# Fitting a helical minibinder to a DXP reductoisomerase domain

The target is a DXP reductoisomerase C-terminal domain-containing protein from Planctomycetia: MSGPTKRTDWSIPQTLQLLPPDFEAFPALRLGFEVAASGGTCGAVLNAANEVAVERFLQGKLDFLCITRLVQDILGHHNYDSVPTLQQLTAVDNWAREEARRWKS

The starting binder is 90 residues long: MEEEIKELFKELKELKKELDKALRKAMENPSKETLEDVREAFEEAQEEFTKIYEKIKELEDEEKKKKYFKKLGKNAYEVNSEYFMIIFNN

Folding the sequences together gives this model.
């Protein structure tokens, strides 16, 4: 299994969606994209917070041990919508990134 | 010292396989027991991340340190993506 990619992930849960595993780059895993498509606002928030947290860590502005706590905290506090509009997805993505940038343990 | 970091990443790879296995079992048969197995596997991966992080900090070569931190961050991103999506939806 190759290293991490933003486009493909581990296998998607059977109870959440049923997608064939032969998708383009890495057919076994599409978690990041499947989360955004099938999980309402949760996928957008997760991806946004996760990306910013790792970026802050690589910049020396966030302790590595805080990455997981940041993601968990922001996911727990976002305004979940199971069927968001494109405008809602854009708004919650921006919100999650801003919250992740200012997050303090 | 660099060899020790490579060995820890090998161990992380195995822990990621165990987490993936636990996630698949929980998706097939959601229960208190299968979800707890996922949490335990996630915690084991987090402990390995800490070991790797601390060892990378000991490196004197800044280019190698940046290389390994980037690899660690990508692994943390992947593990978080899988874990939180499953846990949040259950």
């Amino acid at each position: 299994m190759s290293g991490p990619t933003k486009r493909t992930d581990w296998s998607i849960p059977q109870t959440l969606q049923l997608l064939p595993p032969d998708f383009e780059a890495f057919p076994a895993l599409r978690l990041g994209f499947e989360v955004a498509a099938s999980g309402g606002t949760c996928g957008a928030v997760l991806n946004a917070a996760n990306e910013v947290a790792v970026e802050r860590f690589l910049q020396g502005k966030l302790d590595f041990l805080c990455i997981t706590r940041l993601v968990q905290d922001i996911l727990g506090h976002h305004n979940y919508d199971s069927v968001p509009t494109l405008q809602q997805l854009t708004a919650v993505d921006n919100w999650a990134r801003e919250e992740a940038r200012r997050w303090k343990s | 010292m660099e060899e020790e970091i490579k060995e820890l990443f090998k161990e992380l790879k195995e822990l990621k396989k165990e987490l993936d296995k636990a996630l698949r079992k929980a998706m097939e048969n959601p229960s208190k027991e299968t979800l707890e197995d996922v949490r335990e596997a996630f915690e084991e991966a987090q402990e390995e991340f800490t070991k790797i992080y601390e060892k990378i900090k000991e490196l004197e070569d800044e280019e190698k340190k940046k290389k390994y931190f980037k690899k660690l961050g990508k692994n943390a991103y992947e593990v978080n993506s899988e874990y939180f999506m499953i846990i949040f939806n259950n």

The site is mostly helical. The binder's second and third helices lie against a hydrophobic patch formed by the target's F57, F64 and L65, pass the polar N50 and T68, and reach a greasy surface around L46, V71 and L75.

Every structure and every verdict on binding here comes from computation, with no experiment behind it. Each round edits the working design, the best one so far, and is compared with it.

## Helix 3 and the surrounding scaffold

Round 1 makes the edits E78A and E82D in helix 3, and comes out far behind in the prediction. Neither glutamate has a lasting contact with the target, yet the variant finds no reliable binding position. Aspartate suits helices less well than glutamate, which might matter, but the contacts offer no explanation.

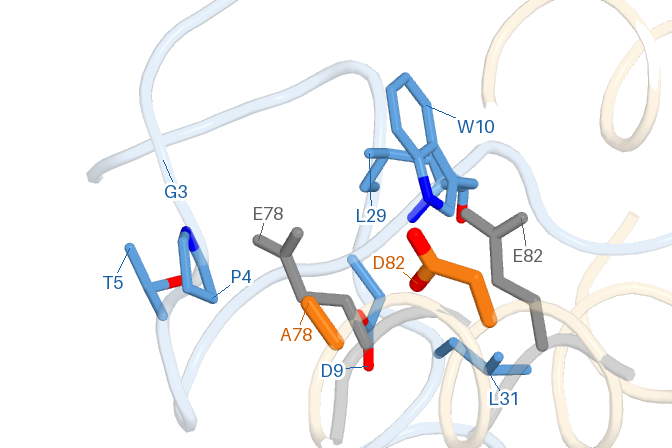
E78A and E82D on the earlier pose near the target's T5, D9 and W10, with old side chains gray, new ones orange and target residues blue. Here and below, any dashes link polar atoms that lie close in one sampled model; the description keeps to bonds found in a majority of the models.

Round 2 pairs E28S with Y77W, and the prediction puts it far behind. The binder's E28, in helix 1, makes no regular contact, while its Y77 rests against the target's N50 and E51 and hydrogen-bonds to N50 through the backbone. The variant cannot be placed with confidence. Tryptophan may be too bulky here, though the serine could also be responsible.

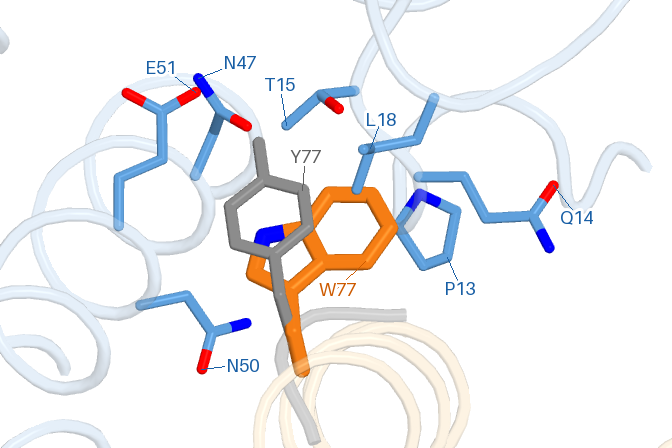
Y77W with the target's N47, N50 and E51.

With L72W alone, round 3 falls a long way behind in the prediction. The binder's L72 sits against the target's F64, and with tryptophan there no convincing complex forms. The likely reading is that a leucine fills this space and a large, rigid double ring overcrowds it.

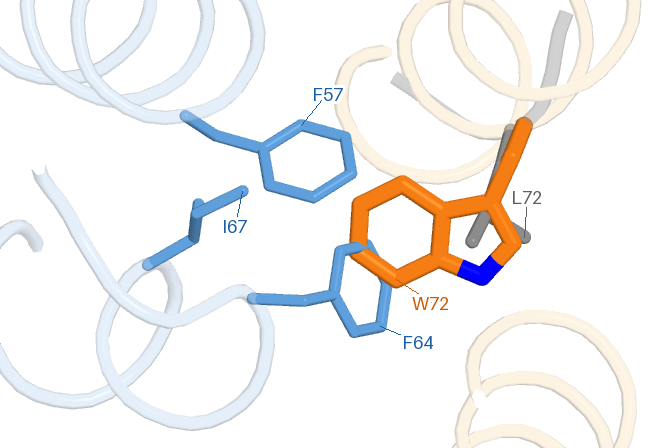
L72W on the earlier pose, beside the target's F57, F64 and I67.

Round 4 tries K16L in helix 1, and also lands far behind in the prediction. The lysine has no stable contact to lose, so the interface does not explain why the variant's placement becomes uncertain.

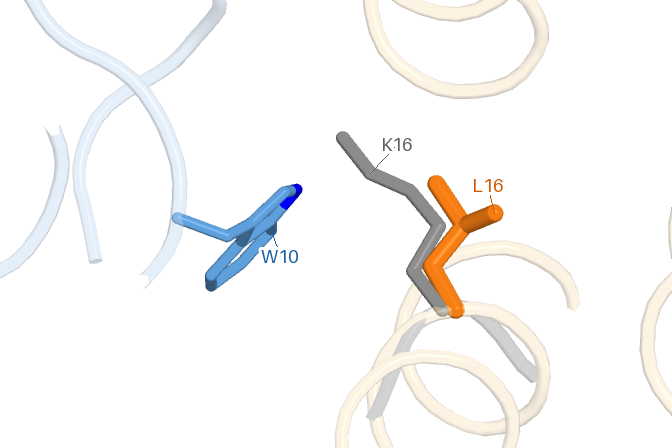
K16L on the earlier pose, near the target's W10.

D20I and F84S arrive together in round 5, which trails the working design by a wide predicted margin. The binder's D20, in helix 1, has no settled contact, but its F84 nestles among the target's L46, T68, V71, Q72 and L75. A small, polar serine would leave that pocket largely empty. This plausibly explains why no dependable pose emerges, although D20I is not tested separately.

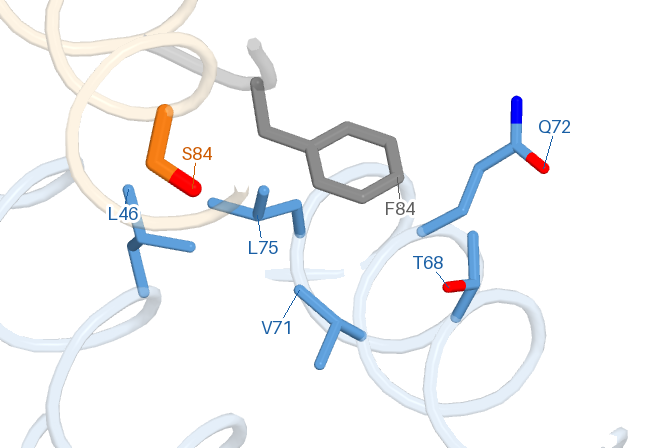
F84S on the earlier pose, among the target's L46, T68, V71, Q72 and L75.

## Around the target's N50, F57 and L65

Round 6 combines F69Y and Y77F, and comes out ahead in the prediction. One helix 3 ring gains a hydroxyl and another loses one. The binder's Y69 still lies against the target's F57, and its F77 keeps both the backbone hydrogen bond to N50 and the packing against N50 and E51. The pose shifts, but with the same partners at both positions, the contacts do not reveal which edit helps. Both enter the working design.

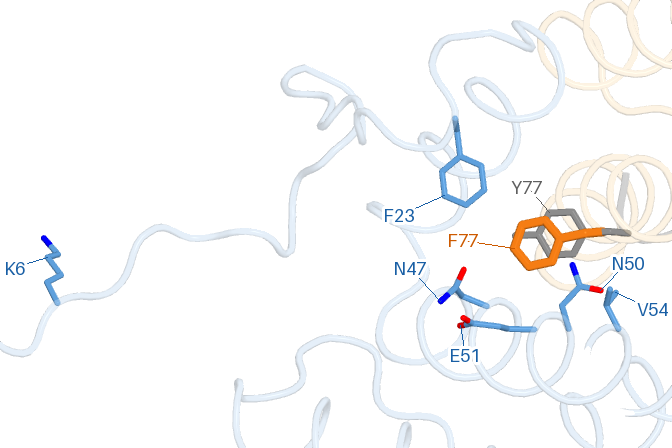
Y77F with the target's N47, N50, E51 and V54.

In round 7, V38A and E54Y in helix 2 move the design ahead again in the prediction. Binder position 38 has no consistent contact as either valine or alanine. At position 54, a glutamate with no partner becomes a tyrosine that leans on the target's L65, while the binder's neighbouring Y53 gives up a hydrogen bond to the target's D63. Covering a leucine with an aromatic ring is a plausible source of the gain, though the pair cannot be separated. Both edits are kept.

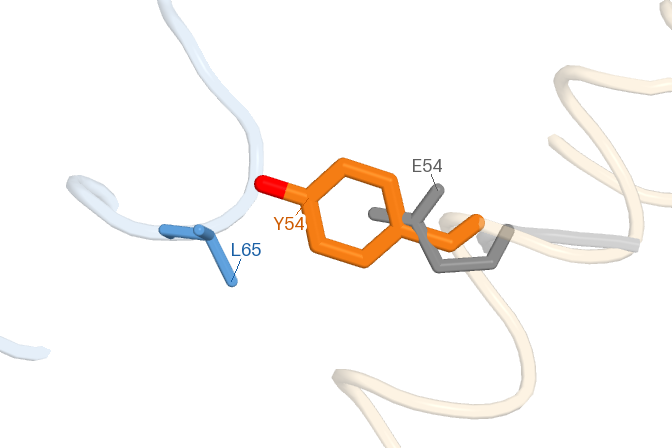
E54Y beside the target's L65.

Round 8 brings F77Y and S81R, and finishes about level in the prediction. The restored tyrosine keeps its contacts with the target's N50 and E51 and adds a hydrogen bond to N47. The arginine also bonds to N47, but gives up the serine's bond to N50, and the binder's F88 leaves the target's L75. The gains and losses may cancel, and the working design is unchanged.

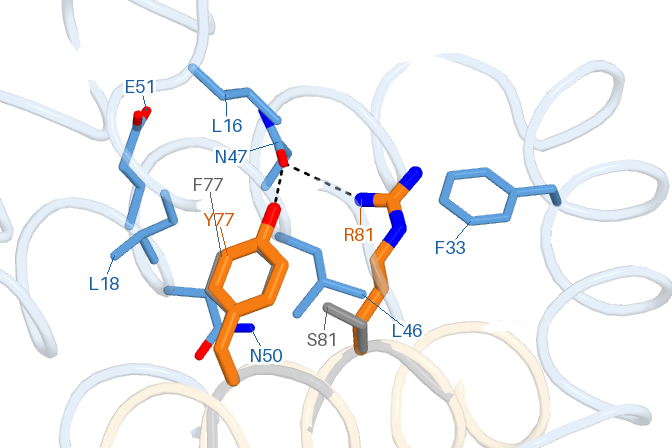
F77Y and S81R near the target's L46, N47, N50 and E51, with the old binder laid onto the new pose.

Q46L and G73A leave round 9 far behind in the prediction. The binder's Q46, in helix 2, hydrogen-bonds to the target's T68, which a leucine side chain cannot do. Its G73, in helix 3, only grazes the target's V54 and F57, and even an added methyl might crowd that approach. Either change could account for the lack of a trustworthy pose.

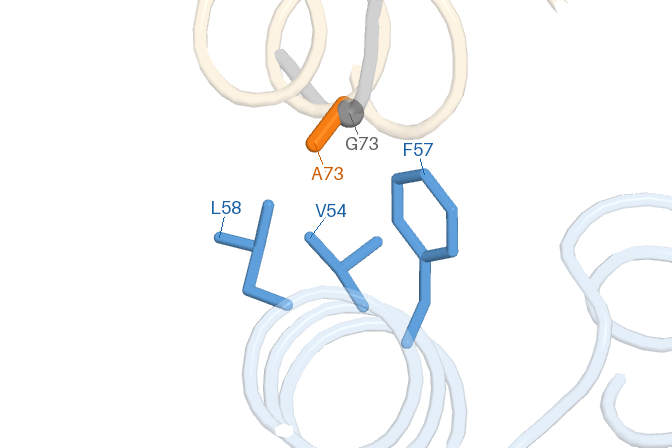
G73A on the earlier pose, facing the target's V54, F57 and L58.

Round 10 makes the single edit S81Q, which comes out ahead in the prediction. Glutamine keeps the hydrogen bond that serine makes to the target's N50, and its longer chain also packs against the target's L46. It seems to suit this boundary between polar and greasy surface by serving both, whereas the arginine of round 8 trades N50 for N47. Q81 joins the working design.

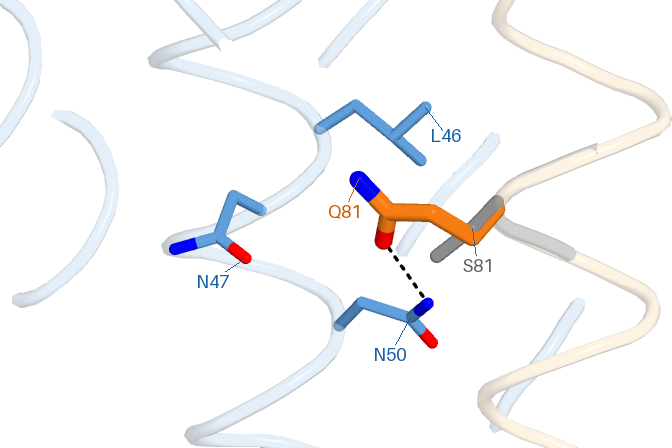
S81Q with the target's L46, N47 and N50.

## The surface from C42 to L75

For F49M with F88L, round 11 predicts a near tie. The methionine in helix 2 takes over the phenylalanine's contact with the target's F64. At the end of helix 3, leucine stays on the target's C42 but exchanges H78 for L75. As the pose shifts, the binder's M27 meets the target's L31, its M85 meets G32 and A36, and its Y53 leaves L65. These hydrophobic swaps appear tolerable together, but neither is kept.

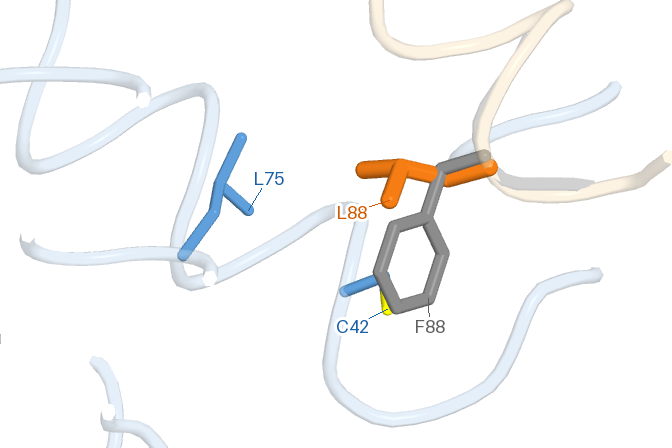
F88L with the target's C42 and L75, the old binder laid onto the new pose.

Round 12 adds hydroxyls through F42Y and F84Y, and drops far behind in the prediction. The binder's Y42, in helix 2, now hydrogen-bonds to the target's T68 instead of packing against it. Its Y84 stays among the target's L46, V71, Q72 and L75 and bonds to Q72, but loses T68. The binder's N80 also loses its bond to T68 and its Y53 leaves L65, while its M85 gains the target's V35. The new hydrogen bonds apparently do not repay the disturbance around T68.

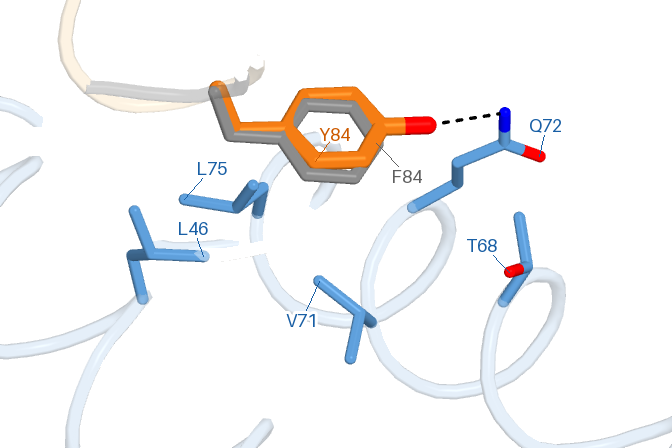
F84Y among the target's L46, T68, V71, Q72 and L75, the old binder laid onto the new pose.

Y69F and M85Y follow in round 13, with a predicted result far behind the working design. Binder position 69 leaves the target's F57 and only brushes L58, while position 85 trades packing against G43 for a glancing touch on L46. In the shifted pose, the binder's F42 and Q46 lose the target's T68 and its T50 loses L65. Q46 settles against the target's F64 and L65 instead, and Y53 reaches L58. Since phenylalanine at 69 does reach F57 in the starting design, the bulky Y85 may be what displaces the binder, but no variant isolates it.

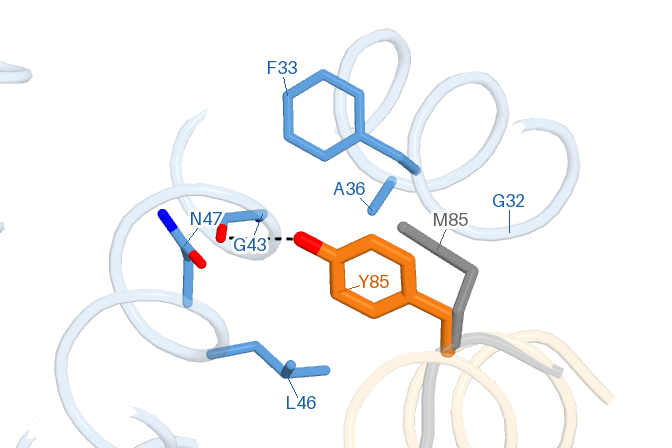
M85Y near the target's A36, G43 and L46, with the old binder laid onto the new pose.

## The target's T68, F64 and L65

Round 14 couples Q46K with F88L, and the prediction leaves it far behind. Before the edits, the binder's Q46 bonds to the target's T68 and its F88 touches C42 and H78; afterwards, no credible pose is found. F88L is tolerated in round 11, albeit with a different partner edit, so suspicion falls on the lysine. Its charged tip may be a poor substitute for glutamine's neutral amide.

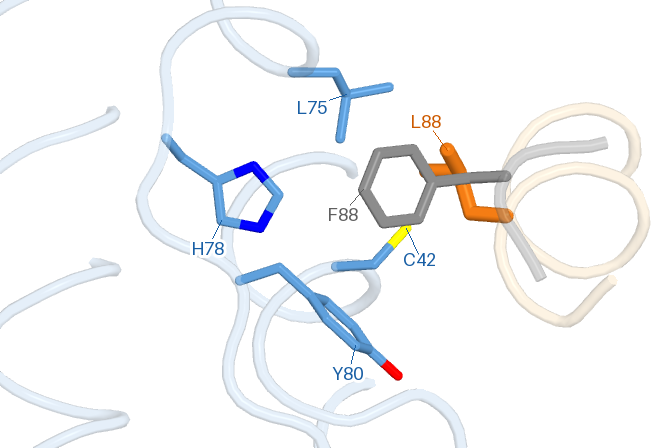
F88L on the earlier pose, near the target's C42, L75, H78 and Y80.

K70R and A76T, both in helix 3, bring round 15 out roughly even in the prediction. Arginine packs against the target's L58, which lysine only skims, and threonine adds the target's I67 to alanine's contact with F64. The binder's Y53 loses L65, perhaps offsetting the extra packing. The working design stays as it is.

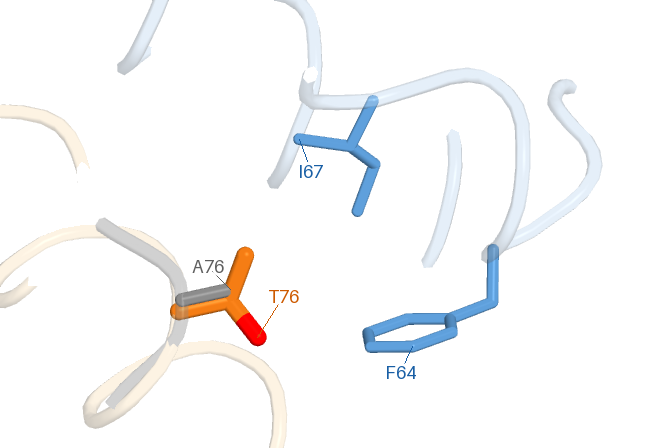
A76T beside the target's F64 and I67.

Round 16 tests Y54H, which comes out far behind in the prediction. The smaller, more polar histidine does not hold the tyrosine's contact with the target's L65. The pose shifts, and the binder's Y53 also leaves L65, while its M85 picks up the target's V35. This single edit supports the idea that Y54 contributes to the gain in round 7.

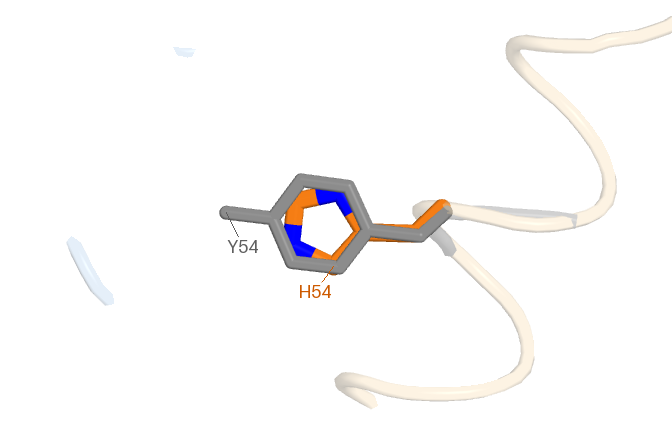
Y54H with the old binder laid onto the new pose, and no target residue near enough to be drawn.

## The whole interface

The best design is the one from round 10, carrying V38A, E54Y, F69Y, Y77F and S81Q. It comes out far ahead of the start in the prediction, with a confidently modelled interface.

Its sequence is: MEEEIKELFKELKELKKELDKALRKAMENPSKETLEDAREAFEEAQEEFTKIYYKIKELEDEEKKKKYYKKLGKNAFEVNQEYFMIIFNN

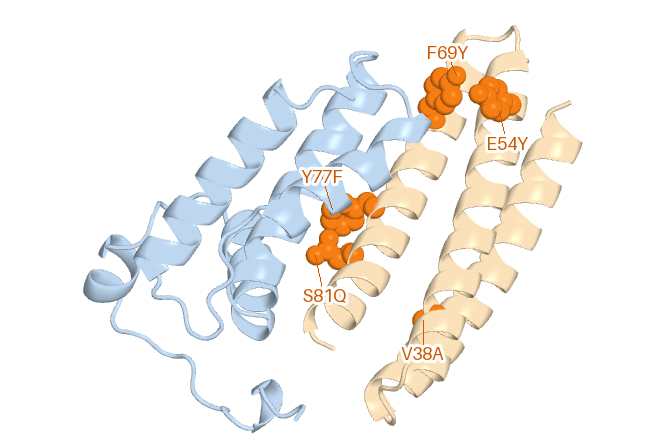
The final complex, with the target pale blue, the binder pale orange and the side chains that differ from the start as orange spheres.

The predictions favor hydrophobic cover for the target's F57, F64 and L65, supplied by the binder's F49, T50, Y53, Y54, Y69, L72 and A76. Position 54 does better with tyrosine than histidine, and 72 with leucine than tryptophan. Farther along, the favored design puts F84 into the pocket of the target's L46, V71 and L75, M85 against G43, and F88 against C42 and H78.

Between these patches, the predictions favor neutral amides: the binder's Q46 bonding to the target's T68, N80 to N50 and T68, and Q81 to N50 while packing against L46. The binder's F42 and F77 flank them with aromatic rings.

The changes to avoid, on evidence from paired edits, are replacing Q46 with leucine or lysine, shrinking F84, adding hydroxyls at 42 and 84 together, and enlarging 73, 77 or 85. Even positions with no lasting contact, such as the binder's K16, can matter greatly to predicted binding.